# A nanobody against the molybdopterin synthase sulfur carrier subunit

The surface this nanobody covers on the molybdopterin synthase sulfur carrier subunit from Bacteroidota is a patch of β-strands, bordered by a short helix and by loops that include the C-terminal tail. Hydrophobic side chains lie there among charged and polar ones.

Target sequence: MQIKLKYFGEIAELIGSTEEVIKVDEGYYSNHLCNLLEKKHRGINSINYRIAINQAISNDTVVLNEADEVAFLPSFAGG

Starting nanobody: EVQLQESGGGLVQAGGSLRLSCAASGSTFRIFYAGWYRQAPGKQREVVAVITSGGSTEYVDSVKGRFTISRDNAKNTVYLQMNSLKPEDTAVYYCNVIFARPPLSSEWGKGTLVTVSS

Co-folded model of the target and the binder:
């Protein structure tokens, strides 16, 4: 299935792009996606971020669906 | 086309206050997520404060208790109230606004210079 990734702020600057489309297995979880991107783009794990799935900020691991939009947003964890 | 107009920067003495504004024009979409960023000479642009569509705010530790981010949804405007300014706050301040449209997209302001003299 295809997932649309959107990168904002410092995250976009680190990656050098504002968007990406990736193909993952059906039933892929949001935490697996974050781990995949942290391996692909060295340095992202040093940036505090949160995700929004289809314009809803996600606080928990959830299953992803075909054509979901996952936005990576700058955030803080105490600074 | 959406444009962001920043205002409120300037020269101020340490301990002073400034209020930055970032007004969006040309947009029919609501603000989903917004932030103020700053870039000091020779450094990368860093996030200073963020505000969600629900009104939750977060700040970098160095500005907590001194800076307040807010927004006026009716005016599509984001504010940064900066109190107790320090020389280390000197930077070009940028707003970044993410509009609630499919797909999500963001706009950057052109920046407003804040200079804090000791």
């Amino acid at each position: 299935m295809q997932i649309k990734l959107k990168y904002f702020g410092e995250i976009a600057e680190l990656i050098g792009s504002t968007e990406e489309v990736i193909k993952v297995d059906e039933g892929y979880y949001s935490n697996h996606l974050c781990n995949l991107l942290e391996k692909k783009h060295r340095g992202i794990n040093s940036i505090n971020y949160r995700i929004a799935i289809n314009q809803a900020i996600s606080n928990d691991t959830v299953v992803l669906n075909e054509a979901d939009e996952v936005a990576f947003l700058p955030s803080f964890a105490g600074g | 086309e959406v444009q962001l107009q920043e205002s409120g920067g300037g020269l101020v003495q340490a301990g002073g206050s400034l209020r930055l504004s970032c007004a969006a024009s040309g947009s029919t979409f609501r603000i989903f997520y917004a932030g103020w960023y700053r870039q000091a000479p020779g450094k990368q642009r860093e996030v200073v404060a963020v505000i969600t569509s629900g009104g939750s705010t977060e700040y970098v530790d160095s500005v907590k208790g001194r800076f307040t981010i807010s927004r006026d949804n009716a005016k599509n405007t984001v504010y940064l109230q900066m109190n107790s300014l320090k020389p280390e706050d000197t930077a070009v301040y940028y707003c970044n606004v993410i509009f609630a449209r499919p797909p999500l997209s963001s706009e950057w302001g052109k920046g407003t210079l804040v200079t804090v003299s000791s």

Residues are numbered sequentially along each chain, without an antibody numbering scheme. All structures and effects are computed by comparing predicted complexes, and none is measured.

In the starting model, the binder's CDR1 rests against target A52, Q55, I57, L73 and P74. CDR2 and nearby framework residues gather around target F76, while CDR3 runs across K6, F8, Q55 and E69. At the helix, binder R45 forms a salt bridge with target E13. Each candidate carries replacements in the binder and is compared with the parent, the best design up to that point.

## Y59G

The Y59G candidate is predicted to bind about as well as the starting design, which remains the parent. In CDR2, Y59 only grazes target F76, and glycine stays marginally in touch with F76 and G79. Elsewhere, binder R45 gains packing against target E13. The aromatic ring appears to contribute little.

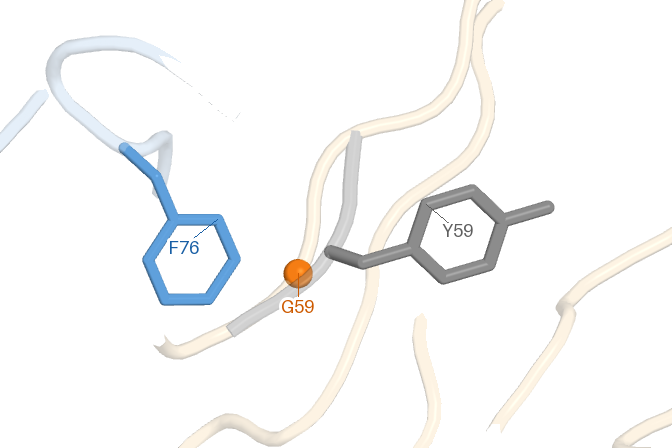
Position 59 in Y59G beside target F76, with the old side chain in gray, the new residue in orange and the target in blue. The close-ups each come from a single predicted structure, whose polar contacts are dashed; the text counts only contacts that most of the models share.

## E58Y/Y59K

With E58Y/Y59K, predicted binding moves sharply downward, and the pair is discarded. The parent's E58, in CDR2, forms a salt bridge with target R50, hydrogen-bonds to S75 and the backbone of F76, and packs against F76. The candidate has no reliable pose from which to read new contacts. Losing the carboxylate is a plausible cause, although the lysine at the peripheral position 59 may share responsibility.

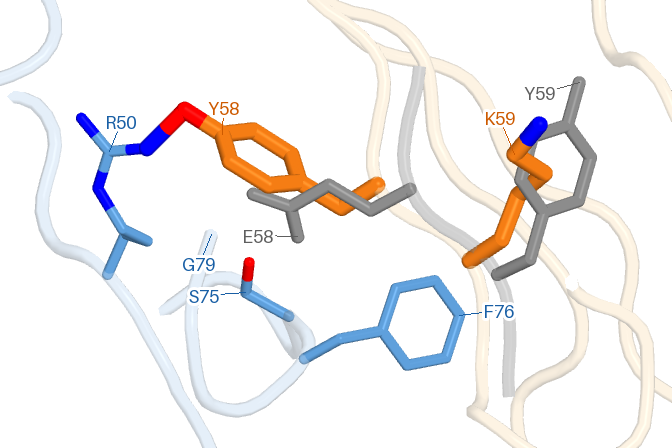
The E58Y/Y59K replacements, with target R50, S75, F76 and G79.

## Y33F/E58W

If Y33F/E58W is introduced, binding is expected to weaken greatly, so the parent stands. Y33, in CDR1, packs against target I57 and L73 and hydrogen-bonds to the backbone of P74. Phenylalanine lacks the hydroxyl that probably makes this bond, while tryptophan puts a bulky ring in place of the acid at 58. The complex cannot be modelled with confidence, and the two effects cannot be separated.

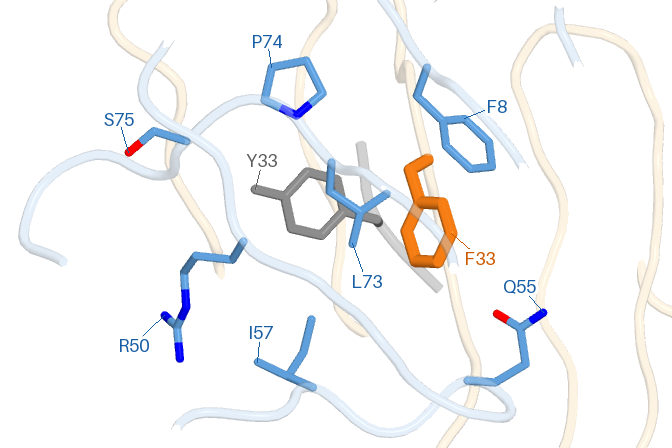
The Y33F replacement among target F8, R50, Q55, I57, L73, P74 and S75.

## P103F

The predicted consequence of P103F is strengthened binding, and this candidate becomes the parent. Proline at this CDR3 position only brushes target K6 and E69, whereas phenylalanine packs against E69. The larger ring probably covers the aliphatic part of the glutamate, and removing proline may also let the loop settle differently.

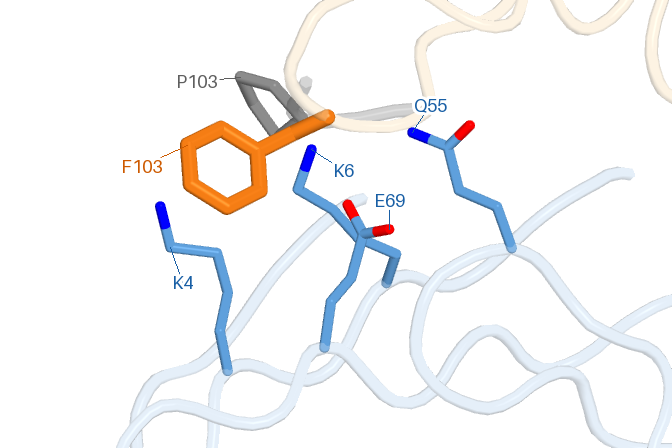
The P103F replacement near target K4, K6, Q55 and E69.

## F32N

For F32N, the predicted strength of binding shrinks drastically, and phenylalanine is retained. In CDR1, F32 lies against target A52 and Q55, but with asparagine no dependable pose emerges. A small polar amide seems a poor substitute for a broad nonpolar ring on this part of the surface.

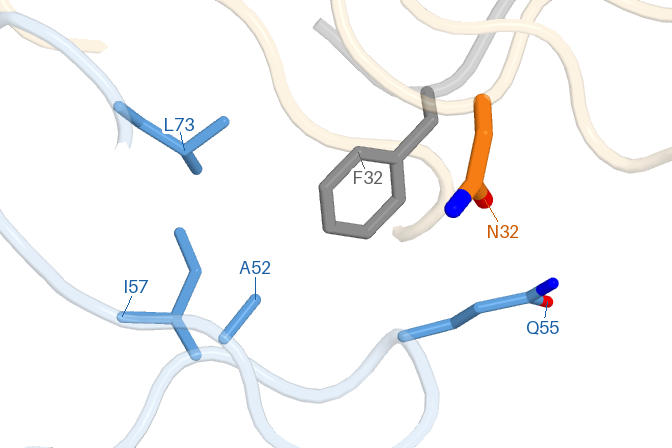
The F32N replacement, with target A52, Q55, I57 and L73.

## L104P

The L104P candidate is modelled as associating far less readily than the parent and is set aside. The backbone of L104, in CDR3, hydrogen-bonds to target K6 and E69, and the residue packs against F8, Q55 and E69. Proline has no amide hydrogen to donate, restricts the backbone and lacks leucine's reach. Any of these could explain why the candidate finds no convincing placement.

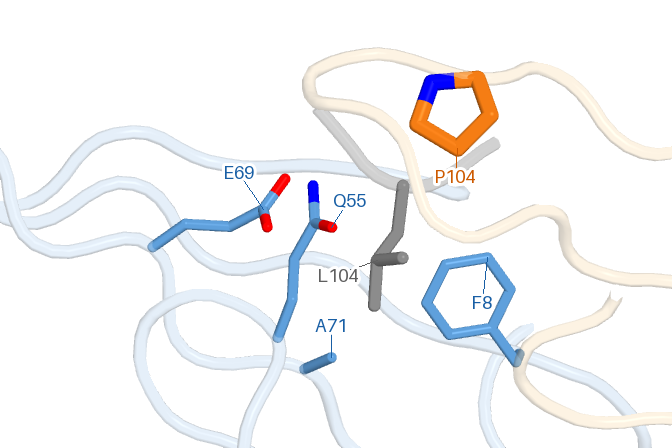
The L104P variant laid onto the parent's pose, with target F8, Q55, E69 and A71.

## Y59V/F103H

Y59V/F103H is thought to leave the binder about as able to bind the target as before, and the parent is kept. Valine, like tyrosine, only skims target F76. Histidine at 103 exchanges packing on target E69 for a hydrogen bond to it, while binder L104 loses its backbone bond to the same residue. These changes may offset one another.

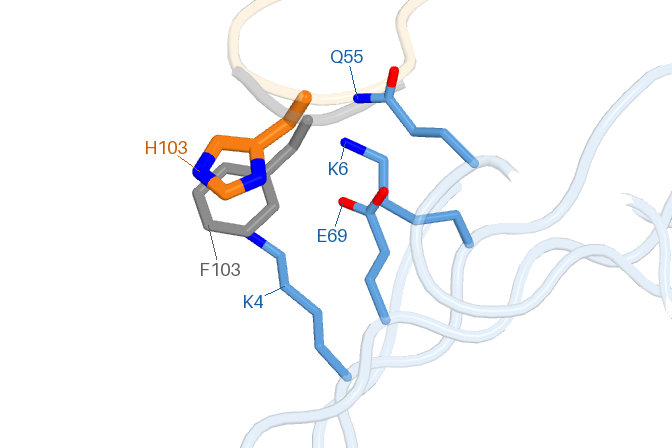
The F103H replacement near target K4, K6, Q55 and E69.

## A100T

Predicted binding goes down with A100T, which is not carried forward. Alanine and threonine at this CDR3 position both make only faint contact with target Q55, so the added bulk brings no new packing. Farther away, binder V47 loses its backbone hydrogen bond to target E10. The local contacts do not explain the decline.

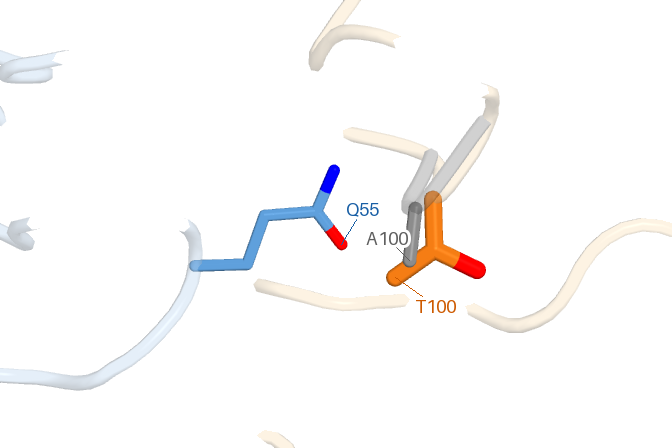
The A100T replacement beside target Q55.

## F32L/S106N

Introducing F32L/S106N is expected to weaken binding severely, and neither replacement is adopted. Leucine keeps position 32 hydrophobic but removes the flat ring that meets target A52 and Q55. Asparagine enlarges S106, a CDR3 residue lying against target F8. No trustworthy pose results, and either replacement could be responsible.

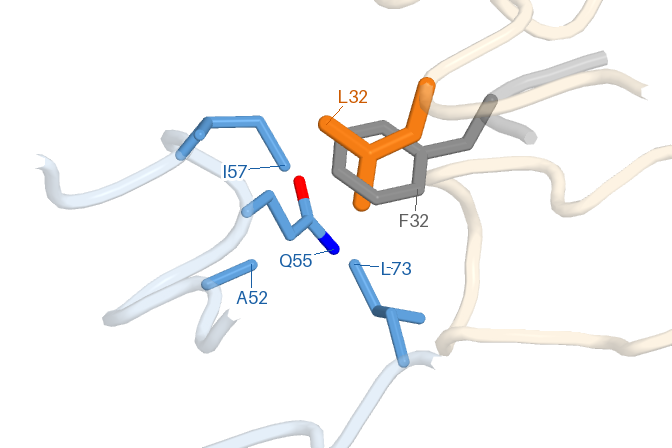
The F32L replacement, with target A52, Q55, I57 and L73.

## N96D

The computed consequence of N96D is greatly weakened binding, so asparagine stays. N96, at the base of CDR3, is only just in contact with target G9, yet aspartate leaves the complex without a credible pose. The two side chains are similar in shape, which points to charge. An acid may be costly to shelter from water here, or may be repelled by target E10, which follows G9.

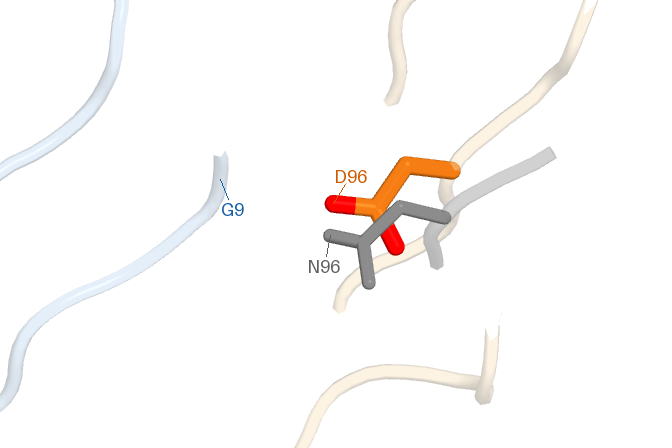
The N96D replacement beside target G9.

## V50S

With V50S, the predicted strength of binding falls steeply, and the parent is unchanged. V50, in CDR2, packs on target F76 in the starting model, though in the current parent it touches P74 and F76 only lightly. The serine candidate cannot be placed reliably. Valine may complete the nonpolar surroundings of F76 or support the binder's own strand, and serine would do either poorly.

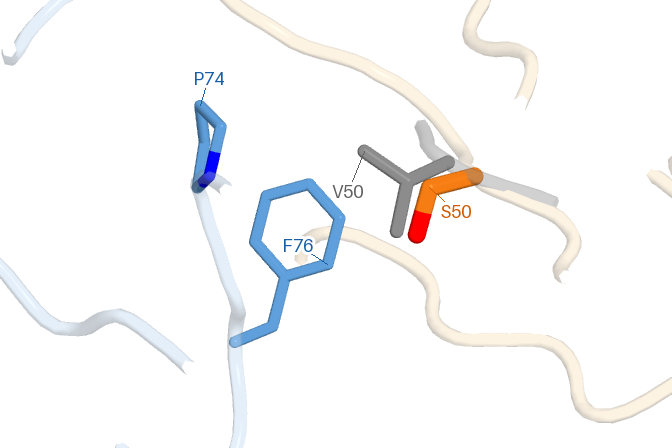
The V50S replacement, with target P74 and F76.

## E58I

The E58I candidate is predicted to associate much less readily than the parent and is dropped. Isoleucine can neither pair with target R50 nor reproduce glutamate's side-chain hydrogen bonding around S75 and F76, and no well-defined complex is obtained. This replacement isolates position 58 and suggests that losing glutamate could alone account for the earlier results with tyrosine and tryptophan.

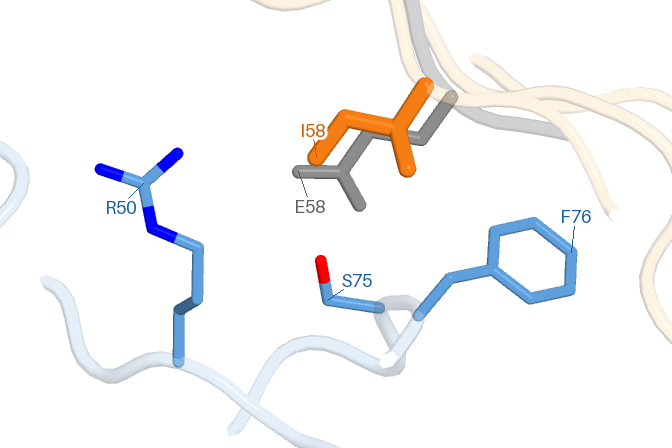
The E58I replacement, with target R50, S75 and F76.

## P102R

P102R is thought to leave the binder better able to bind the target, and it joins P103F in the new parent. Both proline and arginine at this CDR3 position hydrogen-bond to target Q55 through the backbone. With no new contact to explain the gain, a less constrained loop or a more favorable overall charge is only a possibility.

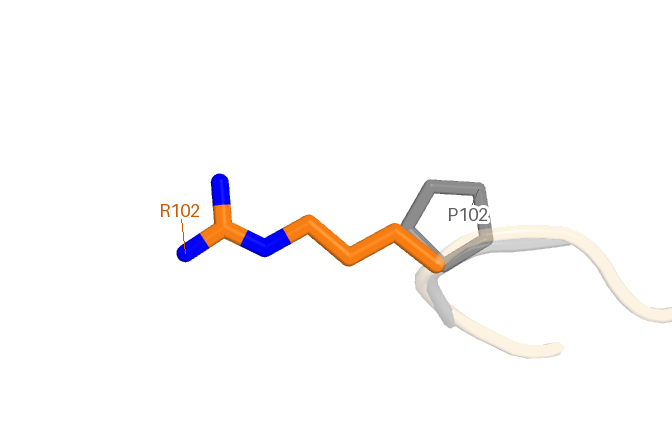
The P102R replacement, with no target residue close enough to be drawn.

## Y59I

Y59I shifts predicted binding in neither direction to any real extent, so tyrosine remains. Isoleucine makes the same glancing contact with target F76. Binder Y37 loses its packing on target E10, and V47 its backbone hydrogen bond to that residue, at no apparent cost. Losing that bond is therefore unlikely to be the whole explanation for A100T.

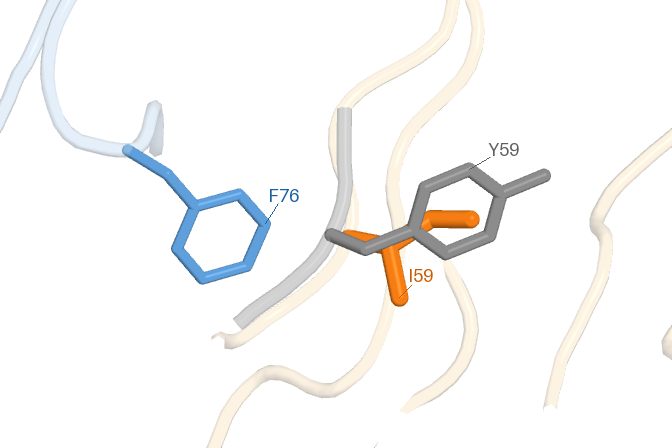
The Y59I replacement beside target F76.

## A100Y

If A100Y is introduced, binding is expected to weaken, and alanine is kept. Tyrosine turns a faint contact with target Q55 into real packing, while binder F32 and Y33 gain packing on target L73 and R50, respectively. However, binder L104 no longer packs on target E69, and the bond from V47 to target E10 is lost. As threonine also fares worse, a larger residue here may disturb how CDR3 sits.

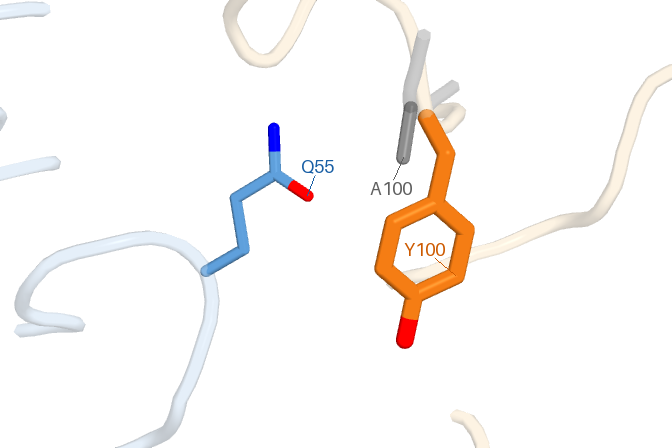
The A100Y replacement beside target Q55.

## T52D/I98V

The predicted consequence of T52D/I98V is stronger binding, and both replacements are carried forward. In CDR2, T52 packs on target I57, whereas aspartate gives up that contact and lies just within reach of target R50. Binder F32 now packs on I57. In CDR3, the smaller valine preserves isoleucine's packing on target F8.

Binder E58 loses its salt bridge with R50, and Y37 its packing on target E10. The new acid may complement R50, or valine may allow a closer fit, but neither replacement is tested alone.

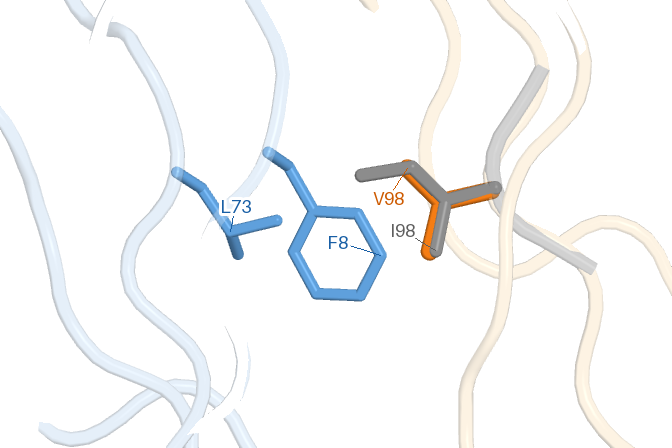
The I98V replacement, with target F8 and L73.

## The resulting design

The best design overall carries T52D/I98V/P102R/P103F. It is predicted to bind far better than the starting nanobody, although its modelled interface is only moderately certain.

Final nanobody: EVQLQESGGGLVQAGGSLRLSCAASGSTFRIFYAGWYRQAPGKQREVVAVIDSGGSTEYVDSVKGRFTISRDNAKNTVYLQMNSLKPEDTAVYYCNVVFARRFLSSEWGKGTLVTVSS

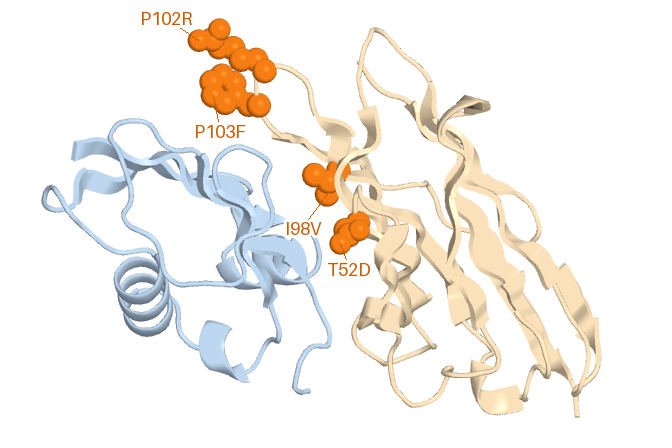
The whole final complex, with the target in pale blue, the binder in pale orange and the side chains that differ from the start as orange spheres.

## What the target asks of a binder

The predictions favor nonpolar cover for the target's hydrophobic residues. Binder F32 meets A52, Q55 and I57, while Y33 packs on L73 and hydrogen-bonds to the P74 backbone. Binder V47, V50 and V60 surround target F76, and V98, L104 and S106 lie against target F8. Of these positions, 32, 50 and 104 have been varied singly, and the results favor keeping phenylalanine, valine and leucine there.

Among the polar contacts, glutamate is favored at binder position 58, probably for its hydrogen bonds to target S75 and the F76 backbone, since its salt bridge is absent from the best design. Binder R45 still pairs with target E13, though it is never varied. CDR3 bonds through its backbone to target K6, Q55 and E69. It does better with arginine than proline at 102, and with phenylalanine at 103, which ends up against target K4 and E69. Aspartate at 52 and valine at 98 are supported only as a pair, and position 59 accepts glycine, valine or isoleucine with little effect.

The predictions argue against small polar residues at 32 and 50, hydrophobic or aromatic residues at 58, an acid at 96, enlargement of A100 and proline at 104.